# Side-chain swaps in a minibinder modelled against CsgC

The starting design was a 67-residue minibinder, positioned against two strands of the curli assembly protein CsgC from Pseudomonadaceae. All structures and binding changes described here were computed, and none was measured experimentally.

Target sequence: MVLAALLASASLQLQPLGPGQADLRLCFEPASPAIRYELLVTAQGPAGQTRSRQRGIADRPCPVHNRLDLAPESQVKARLRWWVDGVEQEEVHTETSLQPRPL

Starting binder: MESPLRRYTFIVRYRGRILQTVTIPTVAEEVEFEVEYRLGGRIVRARFVARREDITERDIRIIIDLD

In silico complex, binder last:
């Protein structure tokens, strides 16, 4: 039995959209200002990398929606740290490799 | 009330050429964007931090020149 009112869950979805493109979405159920998050996204390409870090509260169900337009064949890794009333929850990870651009 | 949505567009540029674009529509209180590129024989790094309270525009473009 799951007591959803006593538990929070996080969803971190990373979806390739086409050559060099990806959609990343962070959602919480339920949304609550008691939920704090830190989302780290690393995009590693042949010439270098980018890293973004976003911090906030889950005052809406899906507080983060990234659109990445990156070098072809980039590796994208997303790592979520999150807290409910200051208690750290299990880290969530996801990753993907983006498609090469057509010639 | 829900926090206002901001759309950050980070454009990484070197010698007039766009290397990457990252668009982040988010309600985050703080967004940090960092790059590290190997350009010739050197490592070039840049970092940008934005706090939502300091931003009034809904769409924000940040150009990160590595020159």
């Amino acid at each position: 039995m799951v007591l959803a009112a006593l538990l929070a869950s996080a969803s971190l979805q990373l979806q390739p959209l086409g050559p060099g493109q990806a959609d990343l979405r962070l959602c919480f159920e339920p949304a609550s200002p008691a939920i704090r998050y830190e989302l780290l996204v690393t995009a590693q390409g042949p010439a270098g990398q980018t890293r973004s870090r976003q911090r906030g509260i889950a005052d809406r169900p899906c507080p983060v929606h990234n659109r990445l337009d990156l070098a072809p064949e980039s590796q994208v890794k997303a790592r979520l740290r999150w807290w409910v009333d200051g208690v750290e929850q299990e880290e969530v990870h996801t990753e993907t490799s983006l498609q090469p651009r057509p010639l | 009330m829900e926090s206002p949505l901001r759309r950050y567009t980070f454009i990484v540029r070197y010698r007039g050429r766009i290397l990457q674009t990252v668009t982040i529509p988010t309600v985050a209180e703080e967004v940090e964007f960092e790059v590290e590129y190997r350009l010739g024989g050197r490592i070039v790094r840049a970092r940008f931090v934005a706090r939502r309270e300091d931003i009034t525009e809904r769409d924000i473009r940040i150009i990160i020149d590595l020159d």

The binder's second strand formed backbone hydrogen bonds along target H65 to D69, and its third strand did so along target A47 to R55. Binder E29, E30, E32 and E34 made salt bridges with target R36, R55, R53 and R51, respectively, while the binder's N-terminal loop met target D59 and R60. Each design was made by swapping binder residues in the baseline, the best design up to that point.

1. The E29M variant was predicted to bind less tightly than the baseline. At the start of the third strand, glutamate had formed a salt bridge with target R36 and rested against target G56. Methionine kept only the backbone hydrogen bond to target R55, and its greasy side chain may have been ill suited to these charged surroundings.

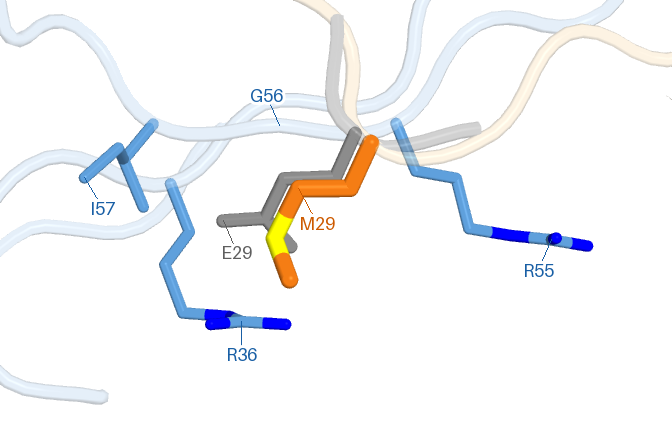
E29M beside target R36, R55, G56 and I57, with the old side chain gray, the new one orange and target residues blue. The close-ups each come from a single predicted structure, whose polar contacts are dashed; the description keeps to bonds found in a majority of the models.

2. E29R reduced predicted target engagement. The arginine held no stable contact, losing even the backbone bond to target R55. Repulsion from target R36 and R55 was a plausible cause.

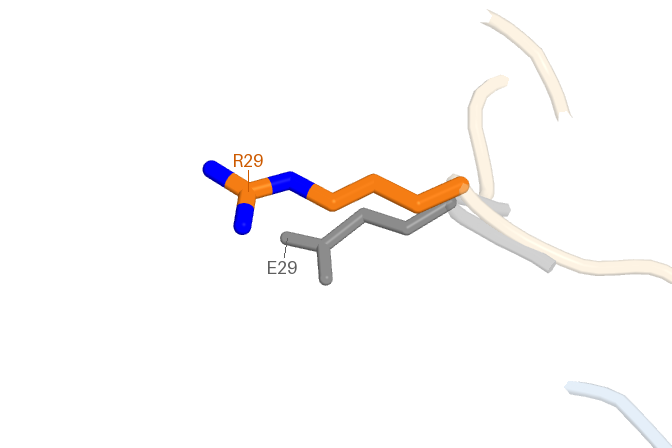
E29R, with the old binder laid onto the new pose and no target residue near enough to draw.

3. After P25I, modelled binding rose sharply, and this design became the baseline. Position 25, in the second strand, kept its backbone bond to target H65 but no longer packed against it, while binder L5 gained contact with target R60. Isoleucine favors strands and has the amide hydrogen that proline lacks, so the benefit may have come from a more regular strand.

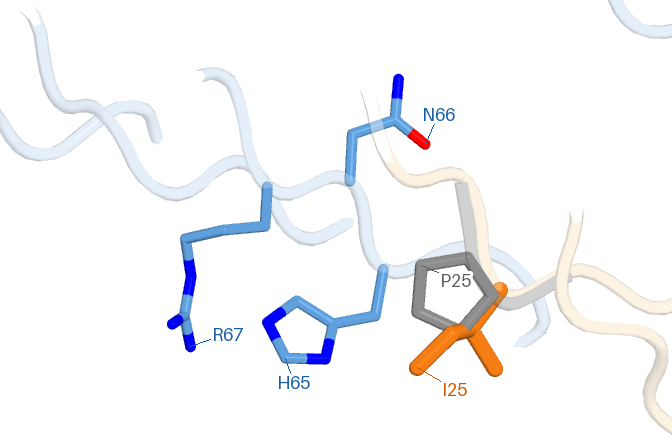
P25I with target H65, N66 and R67.

4. The A28W binder was expected to bind far more weakly. Alanine, in the loop between the two pairing strands, had sat against target Q54. Tryptophan only grazed target Y37 and R55, although the backbone of binder V27 gained a hydrogen bond to target Y37. The indole was probably too large for the space.

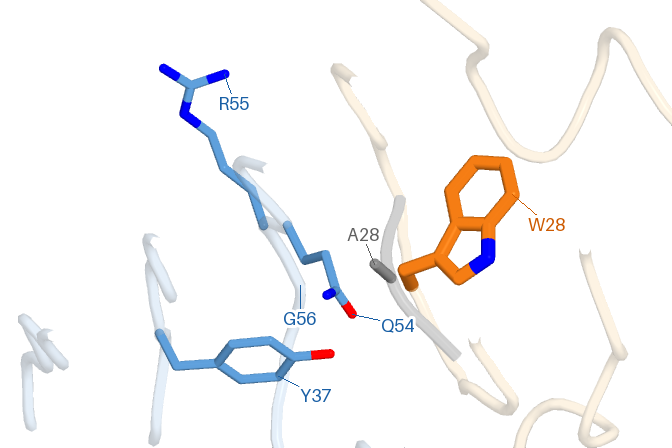
A28W with target Y37, Q54, R55 and G56.

5. The complex with E29D+E30Q+V31D was predicted to be much weaker. In the third strand, positions 29 and 30 lost their salt bridges and backbone bonds, and position 31 remained marginal to the interface. Binder E2 also lost its hold on target R60, and binder S3 its backbone bond to target D59. The disruption was widespread and could not be assigned to any one swap.

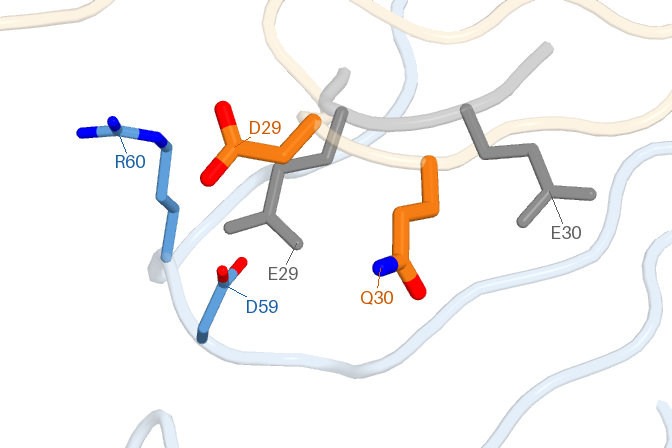
E29D and E30Q with target D59 and R60, the old binder laid onto the new pose.

6. Y37D left computed engagement comparable to the baseline and was not carried forward. Late in the third strand, the binder's tyrosine had lain against target A47 and G48, whereas aspartate merely brushed these residues and Q49. The ring's packing apparently contributed little.

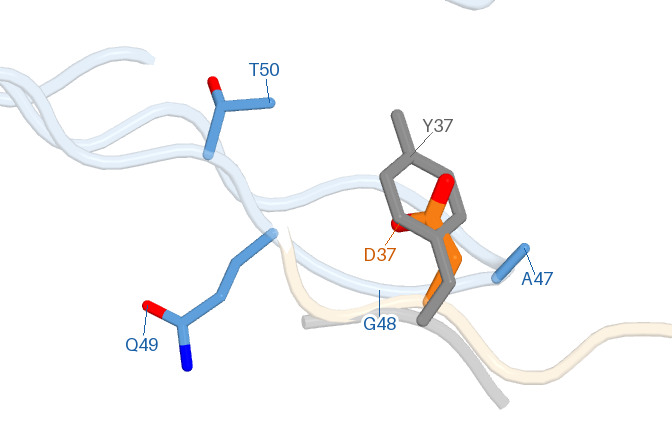
Binder Y37D with target A47, G48, Q49 and T50.

7. With V35P, modelled binding fell. Valine had packed against target T50, but proline made only glancing contact with target Q49 and T50. Proline probably also distorted the third strand between binder E34 and E36, both of which paired with the target backbone.

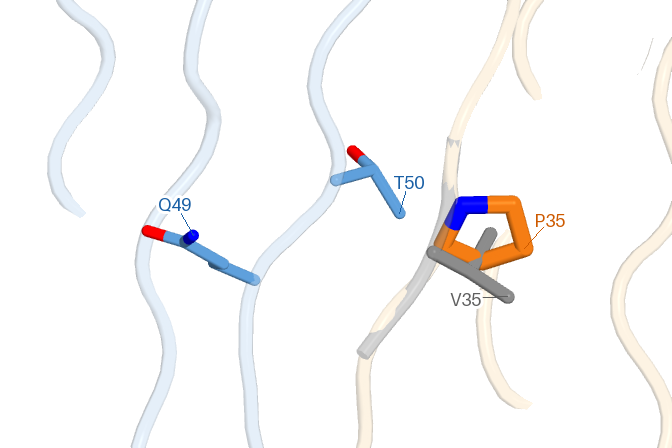
V35P with target Q49 and T50.

8. The E29N binder was expected to bind about as strongly as the baseline, which stayed in place. Like methionine, asparagine kept the backbone bond to target R55 and lost the contacts with target R36 and G56. The salt bridge therefore seemed dispensable, and the difference from methionine may have reflected asparagine's small, polar side chain.

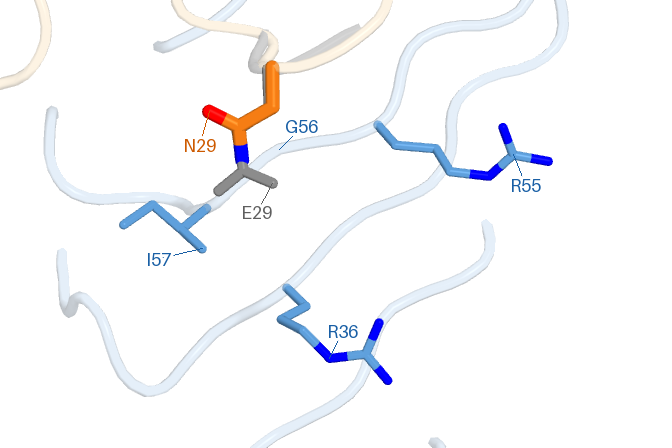
E29N with target R36, R55, G56 and I57.

9. The I24V+I25V+Y37H variant was predicted to bind less tightly. In the second strand, V24 still touched target N66, and V25 added packing against target H65 to its backbone bond. Binder H37 kept the tyrosine's contacts and added a hydrogen bond to the backbone of target A47, while binder T26 gained packing against target Q54. These contacts did not explain the decline.

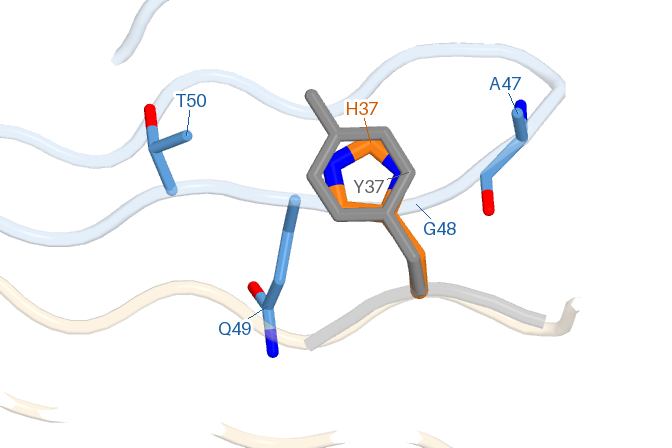
Binder Y37H with target A47, G48, Q49 and T50.

10. A28L greatly reduced predicted engagement. Leucine still lay against target Q54, and binder I24 now reached it too, but binder T26 lost its hydrogen bond to that glutamine. As with tryptophan, extra bulk appeared to crowd the loop.

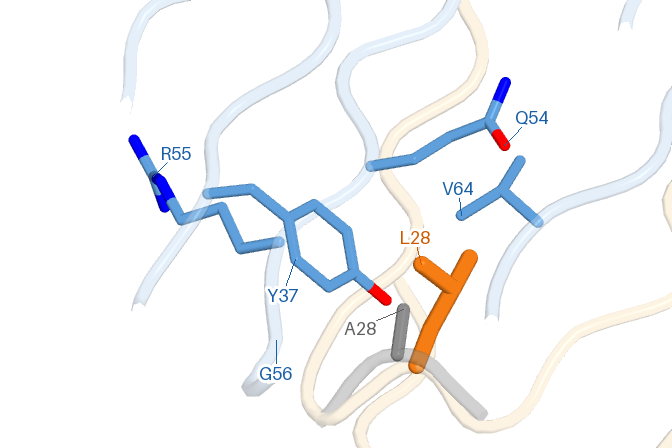
A28L with target Y37, Q54, R55, G56 and V64.

11. After V27S, modelled binding rose, giving a new baseline. This loop position gave up its packing against target P63 but kept the backbone bond to it and the contact with target R60. Binder T26 gained packing against target Q54. A smaller, polar side chain may have let the loop settle more comfortably beside the arginine.

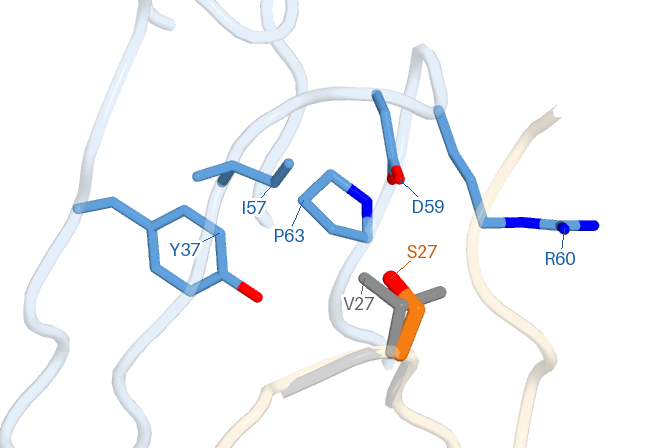
V27S with target Y37, I57, D59, R60 and P63.

12. The E2P binder was expected to match the baseline, and the swap was not kept. In the N-terminal loop, proline gave up the salt bridge to target R60 but rested against both D59 and R60, while binder V31 gained contact with target Q54. Either the charge pair mattered little or the new packing offset its loss.

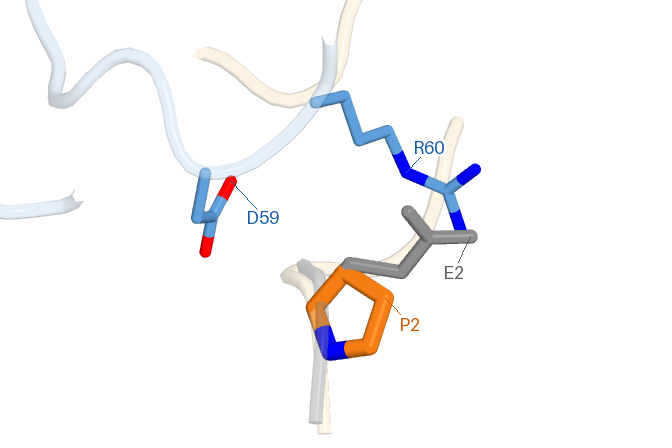
E2P with target D59 and R60.

13. The A28N complex was predicted to be weaker, though the drop was smaller than with tryptophan or leucine. Asparagine hydrogen-bonded to target Y37 and Q54 and packed against Q54 and R55. Binder Q20 and I24 also gained packing, but binder T26 lost both its hydrogen bond and its packing with target Q54. Polarity seemed to compensate only partly for added size.

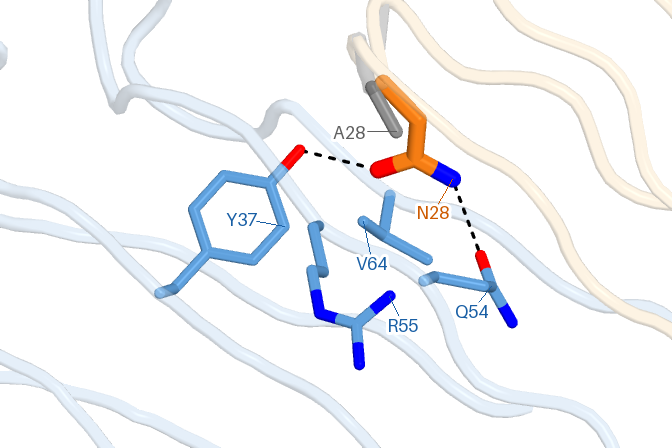
A28N with target Y37, Q54, R55 and V64.

14. S3T+Q20A+E36R improved predicted engagement and became the baseline. Binder T3 reproduced the serine's hydrogen bonds to target D59 and R60, and binder R36 kept the backbone bond to target Q49. In the second strand, A20 largely withdrew from target T50 and L70, which glutamine had contacted. Binder I24 and E32 gained packing against target Q54 and R53, respectively, although binder R47 came close to the like-charged R53. No single swap could be credited.

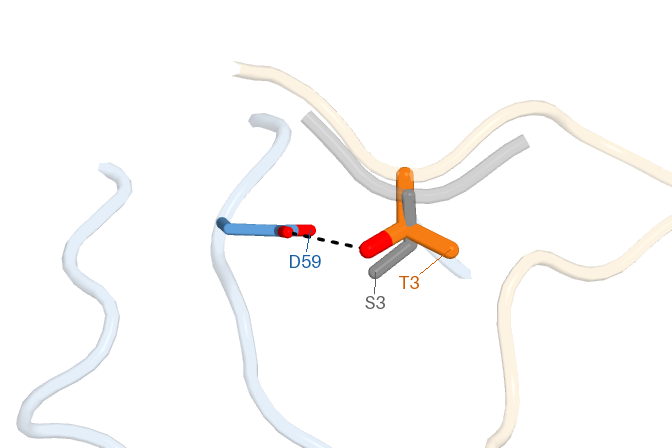
S3T with target D59.

15. With the reversion T3S, modelled binding was essentially unchanged, so threonine stayed. Serine made the same hydrogen bonds to target D59 and R60, although binder T26 lost its contacts with target Q54 and binder E32 its packing against target R53. The preceding gain thus probably owed more to Q20A, E36R or both. The T26 contacts also appeared insufficient by themselves to explain the results at position 28.

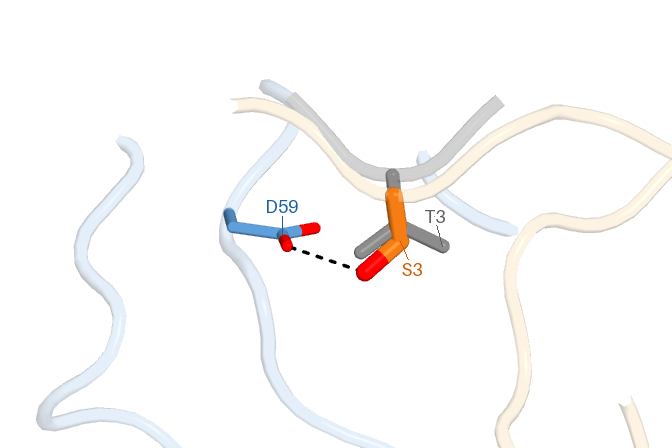
T3S with target D59.

16. The M1G+E2P+I24L binder was expected to bind about as strongly as the baseline and was not adopted. Glycine lost the methionine's faint contact with target D59, and proline lay against D59 instead of pairing with target R60. Leucine preserved the packing against target Q54 and N66. Binder F33 gained contact with target S52 as binder T26 lost contact with target V64, and the changes appeared neutral in combination.

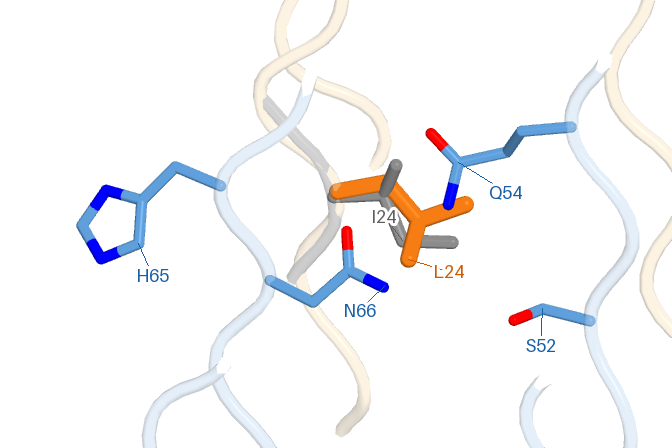
I24L with target S52, Q54, H65 and N66.

The best design overall was design 14, which carried S3T+Q20A+P25I+V27S+E36R. It was predicted to bind far better than the starting design, and its interface was modelled with confidence.

Final binder: METPLRRYTFIVRYRGRILATVTIITSAEEVEFEVRYRLGGRIVRARFVARREDITERDIRIIIDLD

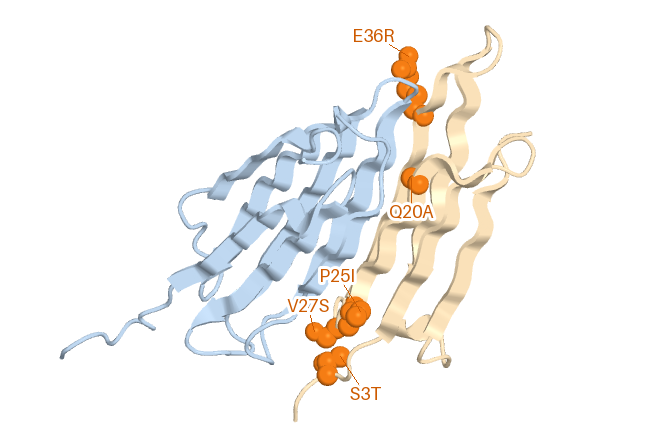
The final complex, with the target pale blue, the binder pale orange and side chains that differ from the start shown as orange spheres.

Overall, the predictions favored a binder that paired its backbone with both target strands, through binder positions 21, 23, 25 and 27 on one side and 29, 30, 32, 34, 36 and 38 on the other. They preferred isoleucine to proline at 25, valine to proline at 35, and serine to valine at 27. Position 28 needed to stay small against target Q54, as every replacement of alanine lowered predicted binding. Position 29 accepted glutamate or asparagine, and position 3 either serine or threonine. The best design also retained I24 and T26 against target Q54, and glutamates at 30, 32 and 34 facing the target's arginines, although none was tested alone. Binder positions 2 and 37 appeared more tolerant. The predictions argued against proline in the pairing strands, bulk at 28, methionine or arginine at 29, and the combined swaps E29D+E30Q+V31D and I24V+I25V+Y37H.